Interviewer: What is the target?

Designer: A DUF2642 domain-containing protein from Bacillales, possibly just one domain of it. The binder is an antibody Fv, with a heavy chain (HC) and a light chain (LC).

Interviewer: The target sequence is: MNEKWNLNDPYVYGALNGLLNQPISVQTPRGSVRGMLRKVMPDHIVVQMGGAPFYIRINQIIWFKPEATRITPDSAE

The starting antibody is: VH: QVQLQQSAAELARPGASVKMSCKASGYTFTSHYMHWIKQRPGQGLEWIGYINPGVGHIEYNQKFRDKTTLTADKSSSTAYMQLSSLTSEDSAVYYCARDSDIYTDLEYWGQGTLVTVSA VL: QAVVTQESALTTSPGETVTLTCRSSTGAVTTSNNANWVQEKPDHLFTGLIGGTSNRFPGVPARFSGSLIGDKAALTITGAQTEDEAIYFCALHYGKLLVFGGGTKLTVL

The predicted pose of the binder on its target:
């Protein structure tokens, strides 16, 4: 498991790291998750929606986008 | 039990380099980021950067990019930090710290490595 | 260039509630800043207390809590104890960058 890790999508990994601690929307085949991007690992990300962490496998991401901070409950105006 | 054991104190001359270590145990080394933090005597803390040891991804505080090199050895579960071109400003205690499962934060800390740079 | 500001010193008594604050020069502290709280005890003994603004790490006593109060991050110690005498640092994220405050020396008399 942890002997050798390769990134399947290194440019996606890089783009996600650029959004660390920012609100994002992530589309998966089962639906979308909107929340704060808290961690980027080689095979998954953690998006915090409300108080709940969502562990999303990178290979299940169809698209993601940054979100405006004014709409989130913890940064709403 | 998560433990971060850091290498012994270093005494070095200006212009030299030192490389210190942080040996991790009690968890899967490649599943967490490792941070490095500097504390000068009588001063606060400065974040140097972090490494994801699974893929070798590194982020530096720009202040330290030309001063420090972060590496990791997965086979020994050890993170390393090298300081180059030492000056008196590099005399400090240096810490490694591991993040938690959810955030890129500072849950577990090593005991620190003292670096003393003197002529 | 963000500056993170904390009270330099606070004094409390055993059993009292004390709140330490953490202010950002760039504006209000939000959950995007992922506030961290770290305790330093004598001989450079560092222990993580809180991450993610309010997430208490395992093994940290329940009297420690993290929150946002107004435009600042806060660490509240409910029912302070003499062993809580320490220096407390906050750290704020600005994206990938982490910036420490100057630390608050808490005295418990």

Where is the site?

Designer: It spans the target's helical Tyr13 to Gly18, loop residues Leu20 and Pro42, and strand residues including Asn21, Arg38 to Met41, Gln48 and Pro53. Numbering is sequential along each chain. Every structure and effect on binding here is computed, not measured. Each variant is compared with the working design, the best so far.

Interviewer: Would HC Tyr33→Ile, Asp99→Asn and Thr104→Ser, with LC Thr31→Leu, be expected to raise or lower binding?

Designer: Lower it sharply, most likely. No reliable pose emerges. In the starting design, HC Tyr33 hydrogen-bonds to the target's Val40 backbone and HC Asp99 forms a salt bridge with target Lys39. Isoleucine lacks the hydroxyl and asparagine the charge, though neither loss is tested alone.

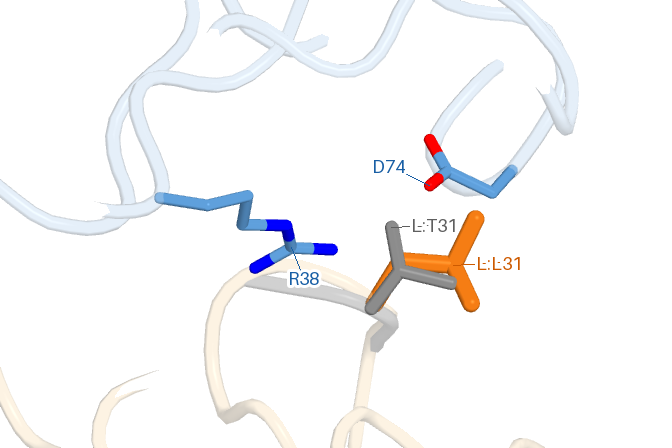
LC Thr31→Leu, laid onto the earlier pose near target Arg38 and Asp74, with old side chains gray, new ones orange and target residues blue. In every panel, a dashed line is a polar contact in that particular model; only those that persist from model to model count as bonds in the text.

Interviewer: Do HC Gly54→Arg and Ile102→Gln represent an improvement?

Designer: No, a predicted regression. In CDR-H2, Arg54 rests against target Trp5 and Pro42, where glycine only grazed Trp5. In CDR-H3, Gln102 still meets target Pro53, but a polar amide may suit that nonpolar ring less well. HC Lys74, in the framework, also loses its hydrogen bond to the target's Glu3 backbone.

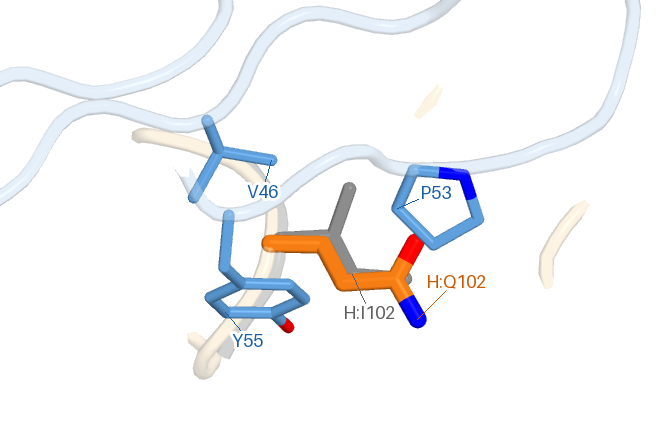
HC Ile102→Gln with target Val46, Pro53 and Tyr55.

Interviewer: Tell me whether HC Gly54→Arg, Asp99→Tyr and Asp101→Thr, with LC Asn34→Ser, gain or lose affinity.

Designer: They lose a great deal of predicted affinity, and the placement becomes uncertain. Both aspartates engaged target Lys39, HC Asp99 through its charge and HC Asp101 through its backbone. Removing acids beside a lysine is a plausible cause.

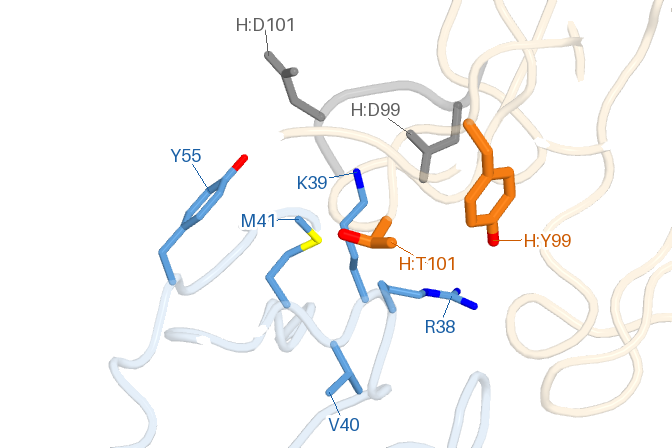
HC Asp101→Thr and Asp99→Tyr, laid onto the earlier pose beside target Arg38 to Met41 and Tyr55.

Interviewer: Is binding preserved with HC Thr30→Phe and Asn52→Tyr, plus LC Asn34→Gln and Gly95→Met?

Designer: No, it's predicted to be greatly reduced, with no dependable pose. HC Asn52 hydrogen-bonded to target Tyr13, and the LC Gly95 backbone to target Asn21. Every replacement is larger, so crowding may be responsible.

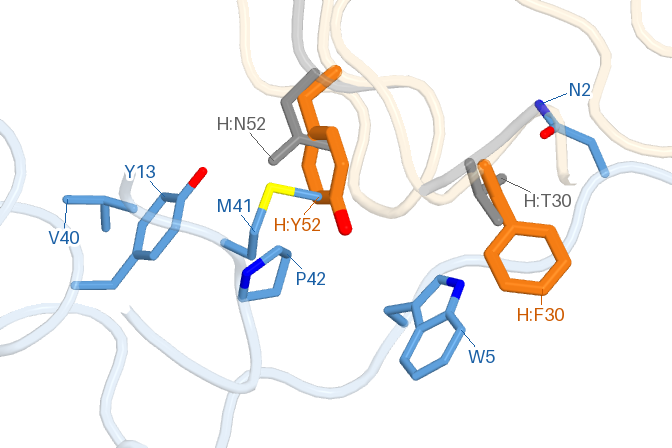
HC Asn52→Tyr and Thr30→Phe with target Asn2, Trp5, Tyr13 and Val40 to Pro42.

Interviewer: If we make HC Gly54→Met, His57→Asn and Thr104→Gln, with LC Ser32→Leu, do we lose affinity?

Designer: Yes, predicted affinity falls steeply, and the complex is poorly defined. The HC His57 ring lay against target Tyr13 and Asn17 and hydrogen-bonded to Tyr13. Asparagine offers less surface for that. The other positions made only glancing contact.

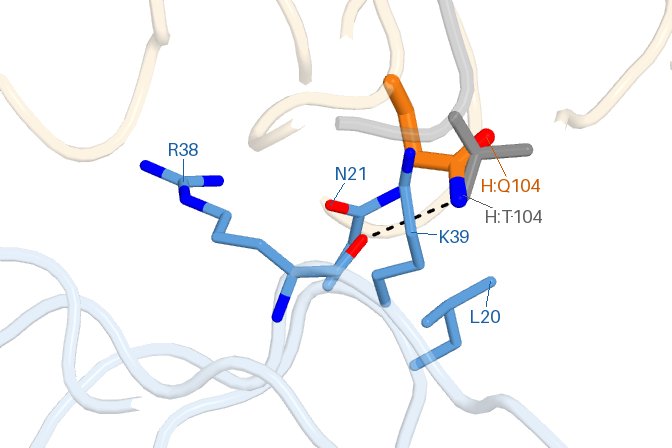
HC Thr104→Gln with target Leu20, Asn21, Arg38 and Lys39.

Interviewer: Would HC His57→Gln and Thr104→Tyr be expected to raise or lower binding?

Designer: Lower it greatly, most likely, with no convincing pose. HC 57 again loses its ring, while tyrosine may be too large where HC Thr104 skimmed target Leu20, Arg38 and Lys39. Either could be responsible.

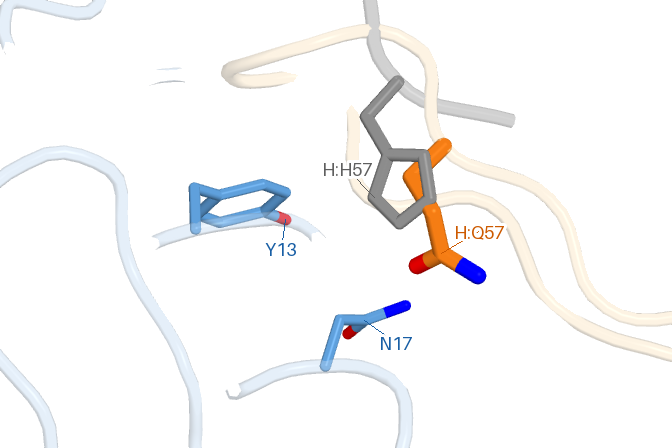
HC His57→Gln with target Tyr13 and Asn17.

Interviewer: Are HC Asp99→Gly and Asp101→Thr an improvement?

Designer: No, a large predicted regression, without a settled pose. Glycine cannot form the salt bridge to target Lys39 and may loosen CDR-H3. Threonine could in principle keep the backbone hydrogen bond, but removes another nearby negative charge.

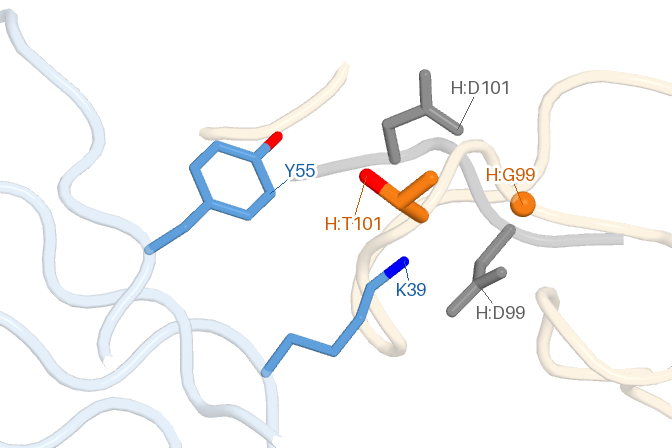
HC Asp101→Thr and Asp99→Gly, laid onto the earlier pose beside target Lys39 and Tyr55.

Interviewer: Does the variant with HC His57→Tyr, Tyr103→Phe, Thr104→Val and Leu106→Ala gain or lose affinity?

Designer: It gains predicted affinity and becomes the working design. HC Tyr57 lies against target Gly14 and Asn17, giving up histidine's contacts with Tyr13. HC Phe103 stays against target Arg38 and Gln48, without the hydrogen bond to Gln48. HC Val104, threonine's nonpolar look-alike, nestles against target Leu20 and Lys39. HC 106 makes no lasting contact either way.

Elsewhere, HC Tyr33 and Tyr50 gain hydrogen bonds to target Asn17, and Tyr33 reaches Leu20. Contacts with target Glu3 and Trp5 disappear, as does the bond from HC Asn52 to Tyr13. A closer fit around Asn17 and Leu20 may explain the gain, but no single change can be credited.

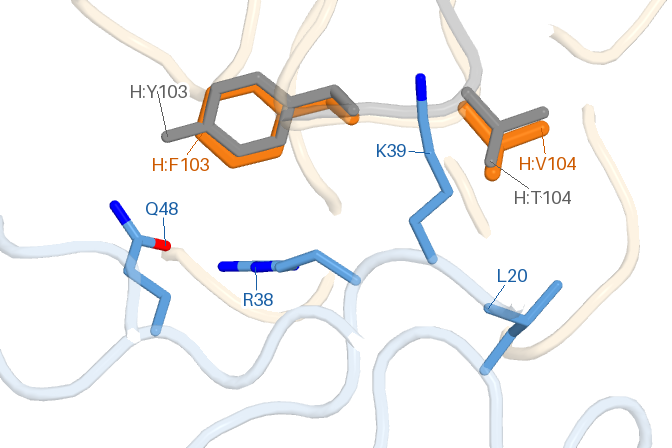
HC Tyr103→Phe and Thr104→Val with target Leu20, Arg38, Lys39 and Gln48.

Interviewer: Is binding preserved with HC Ser31→Phe, Tyr33→Gln, Tyr57→Gln and Asp99→Trp?

Designer: No, it's predicted to drop heavily, leaving no trustworthy pose. The variant removes both the salt bridge to target Lys39 and two rings that meet target Asn17. Flexible glutamines probably cannot replace those broad surfaces.

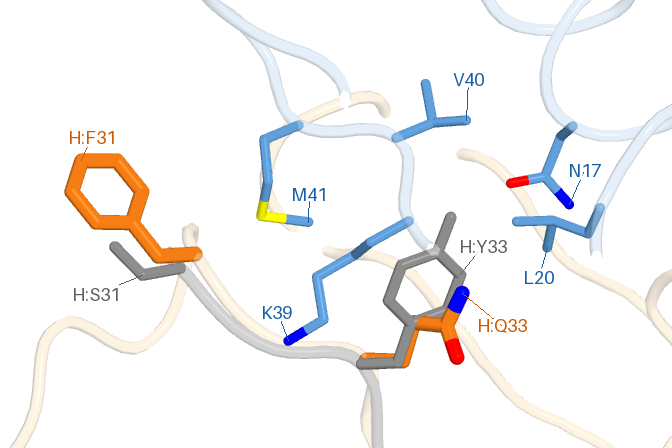
HC Tyr33→Gln and Ser31→Phe, laid onto the earlier pose near target Asn17, Leu20 and Lys39 to Met41.

Interviewer: If we make HC Asp101→Glu and Ile102→Val, do we lose affinity?

Designer: No, predicted affinity is about the same, and the working design stays. HC Glu101 keeps the charge and the backbone hydrogen bond to target Lys39. The shorter HC Val102 only brushes target Pro53 and nearby residues, apparently at little cost.

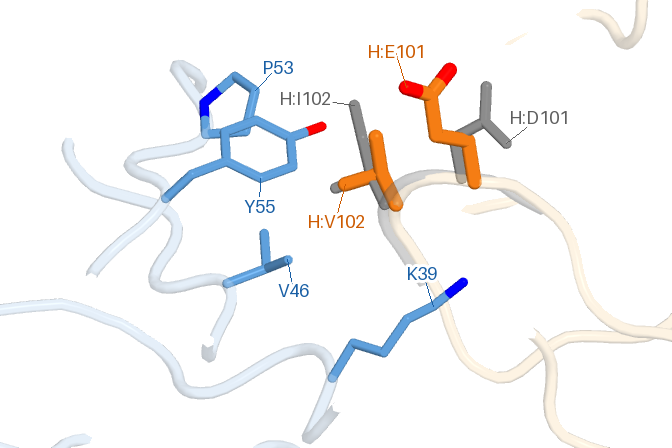
HC Ile102→Val and Asp101→Glu with target Lys39, Val46, Pro53 and Tyr55.

Interviewer: Would HC Ser31→Gly with LC His93→Ala be expected to raise or lower binding?

Designer: Raise it, most likely, and both changes join the working design. HC 31, in CDR-H1, grazes target Lys39 and Met41 before and after. LC Ala93, in CDR-L3, has less contact with target Asn21 than histidine had, while LC Ser32 now rests on target Met36. Smaller side chains may let the loops settle, but the contacts don't clearly explain the gain.

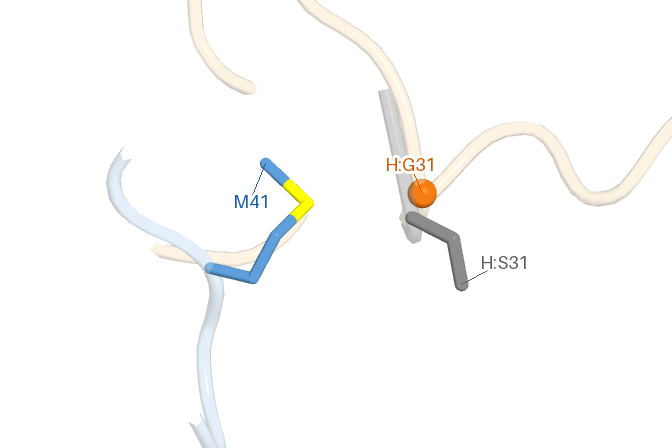
HC Ser31→Gly with target Met41.

Interviewer: Do HC Thr30→Val, Tyr33→Phe, Tyr50→His and Ile102→Val represent an improvement?

Designer: No, a large predicted regression. Without the hydroxyl, HC Phe33 loses the hydrogen bonds to target Asn17 and the Val40 backbone, along with contact with Leu20 and Met41, keeping only Lys39. HC His50 no longer bonds to Asn17. HC Val102 still meets target Pro53, and new contacts from HC Val30 and CDR-H2 to target Trp5, Leu7 and Tyr13 don't compensate. Valine at 102 was tolerated earlier, so the lost tyrosines are the likelier cause.

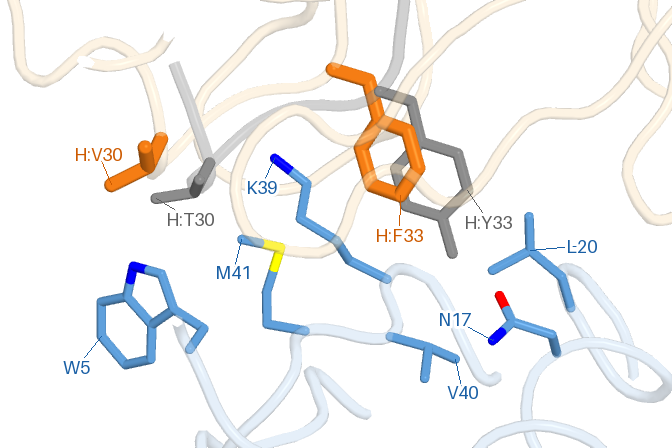
HC Tyr33→Phe and Thr30→Val with target Trp5, Asn17, Leu20 and Lys39 to Met41.

Interviewer: Tell me whether HC Gly31→Ile, Asp101→Trp and Phe103→Gln, with LC Gly95→Tyr, gain or lose affinity.

Designer: They lose much of the predicted affinity, and no pose is credible. Bulky groups replace two glycines and an acid close to the target, while HC 103 gives up its ring against target Arg38 and Gln48. Crowding and lost packing could both contribute.

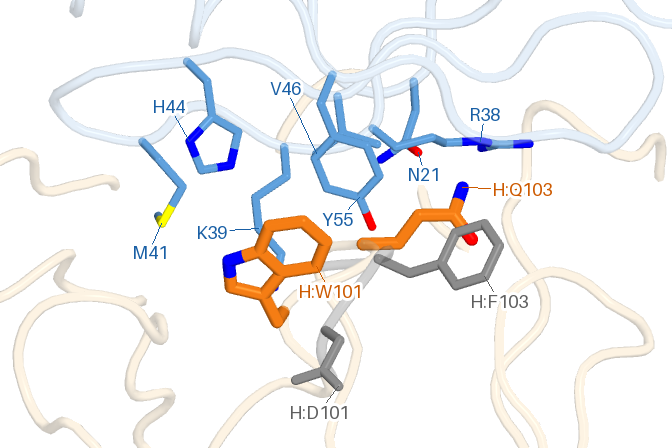
HC Phe103→Gln and Asp101→Trp, laid onto the earlier pose near target residues including Arg38, Lys39 and Tyr55.

Interviewer: Is binding preserved with HC Tyr33→Ala and Tyr57→Gln, plus LC Thr31→Asn and Ser32→His?

Designer: No, it's predicted to be far weaker, with the placement unresolved. Alanine cannot span target Asn17 to Val40 as HC Tyr33 did, and HC 57 loses its ring. The CDR-L1 changes may also disturb contacts with target Arg38 and Met36.

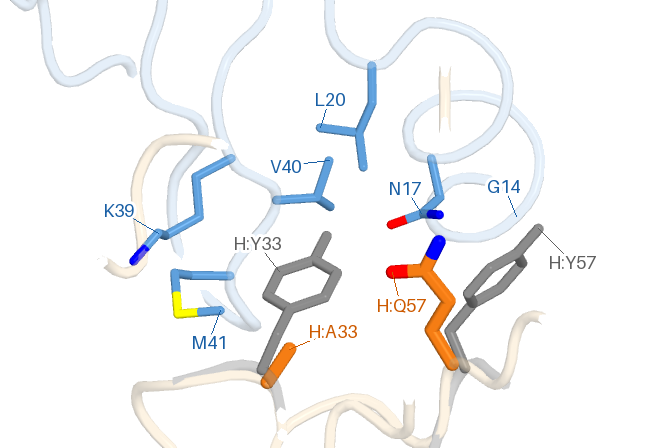
HC Tyr33→Ala and Tyr57→Gln, laid onto the earlier pose near target Gly14, Asn17, Leu20 and Lys39 to Met41.

Interviewer: If we make HC Val55→Thr and Tyr57→His, do we lose affinity?

Designer: Yes, predicted affinity falls sharply, with no reliable pose. HC Val55 sat against target Tyr13 and Pro42, a largely nonpolar patch that may disfavor a hydroxyl. Histidine at HC 57 supported a pose in the starting design, so threonine is suspect, though the setting now differs.

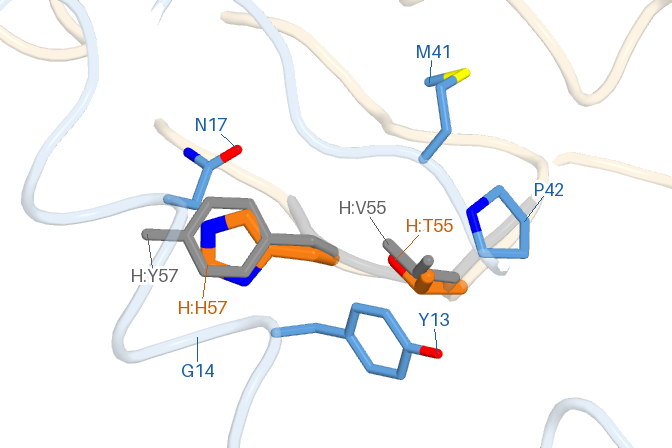
HC Tyr57→His and Val55→Thr with target Tyr13, Gly14, Asn17, Met41 and Pro42.

Interviewer: Would HC Ile102→Thr and Val104→Thr be expected to raise or lower binding?

Designer: Lower it greatly, most likely. HC Thr102 only skims target Pro53. HC Thr104 keeps target Leu20 and adds a hydrogen bond to the Arg38 backbone, but loses its packing against Lys39. HC Tyr50 also loses its bond to target Asn17. Both positions seem to prefer nonpolar side chains.

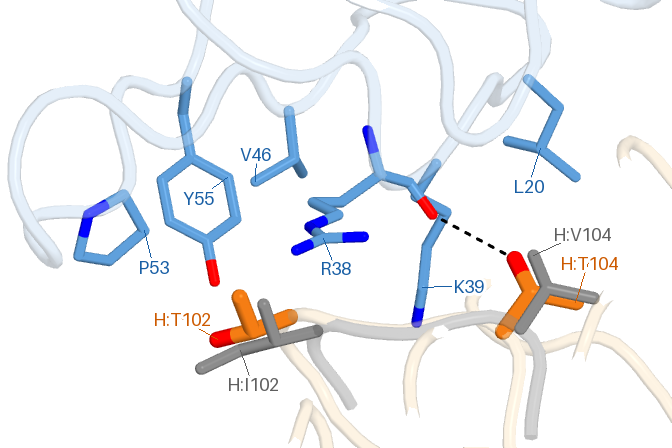
HC Ile102→Thr and Val104→Thr with target Leu20, Arg38, Lys39, Val46, Pro53 and Tyr55.

Interviewer: Which design is best overall?

Designer: The one carrying HC Ser31→Gly, His57→Tyr, Tyr103→Phe, Thr104→Val and Leu106→Ala, with LC His93→Ala. It is predicted to bind far better than the start, with a confidently modelled interface.

Its sequence is: VH: QVQLQQSAAELARPGASVKMSCKASGYTFTGHYMHWIKQRPGQGLEWIGYINPGVGYIEYNQKFRDKTTLTADKSSSTAYMQLSSLTSEDSAVYYCARDSDIFVDAEYWGQGTLVTVSA VL: QAVVTQESALTTSPGETVTLTCRSSTGAVTTSNNANWVQEKPDHLFTGLIGGTSNRFPGVPARFSGSLIGDKAALTITGAQTEDEAIYFCALAYGKLLVFGGGTKLTVL

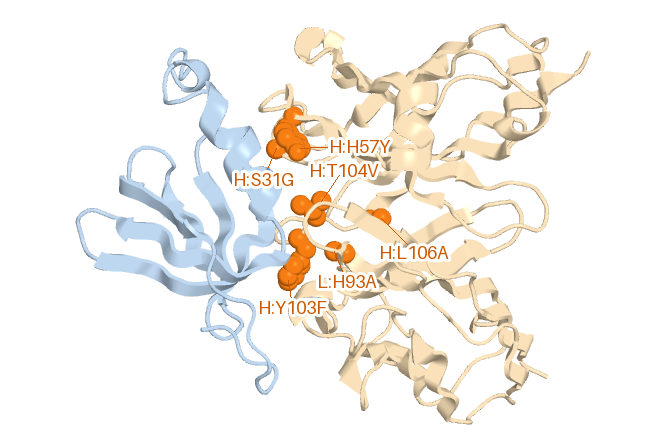
The final complex, with the target pale blue, the binder pale orange and side chains that differ from the start as orange spheres.

Interviewer: What does this target want from a binder?

Designer: The predictions favor surrounding target Lys39 with an acid at HC 99 and backbone hydrogen bonds from HC 100 and 101, where aspartate or glutamate fits. They favor tyrosines at HC 33 and 50 to bond with target Asn17, with HC Tyr33 also reaching the Val40 backbone, and a ring, preferably tyrosine, at HC 57 against the helix.

Nonpolar side chains suit the other main contacts: HC Val55 at target Tyr13 and Pro42, isoleucine or valine at HC 102 by Pro53, HC Phe103 along Arg38 and Gln48, and HC Val104 at Leu20. The backbones of LC Thr31 and Gly95 hold target Arg38 and Asn21.

Because the changes come in groups, these preferences are inferences. The predictions argue against removing the acid at HC 99 or those tyrosines, making the nonpolar contacts polar, or adding bulk at HC 31 and LC 95.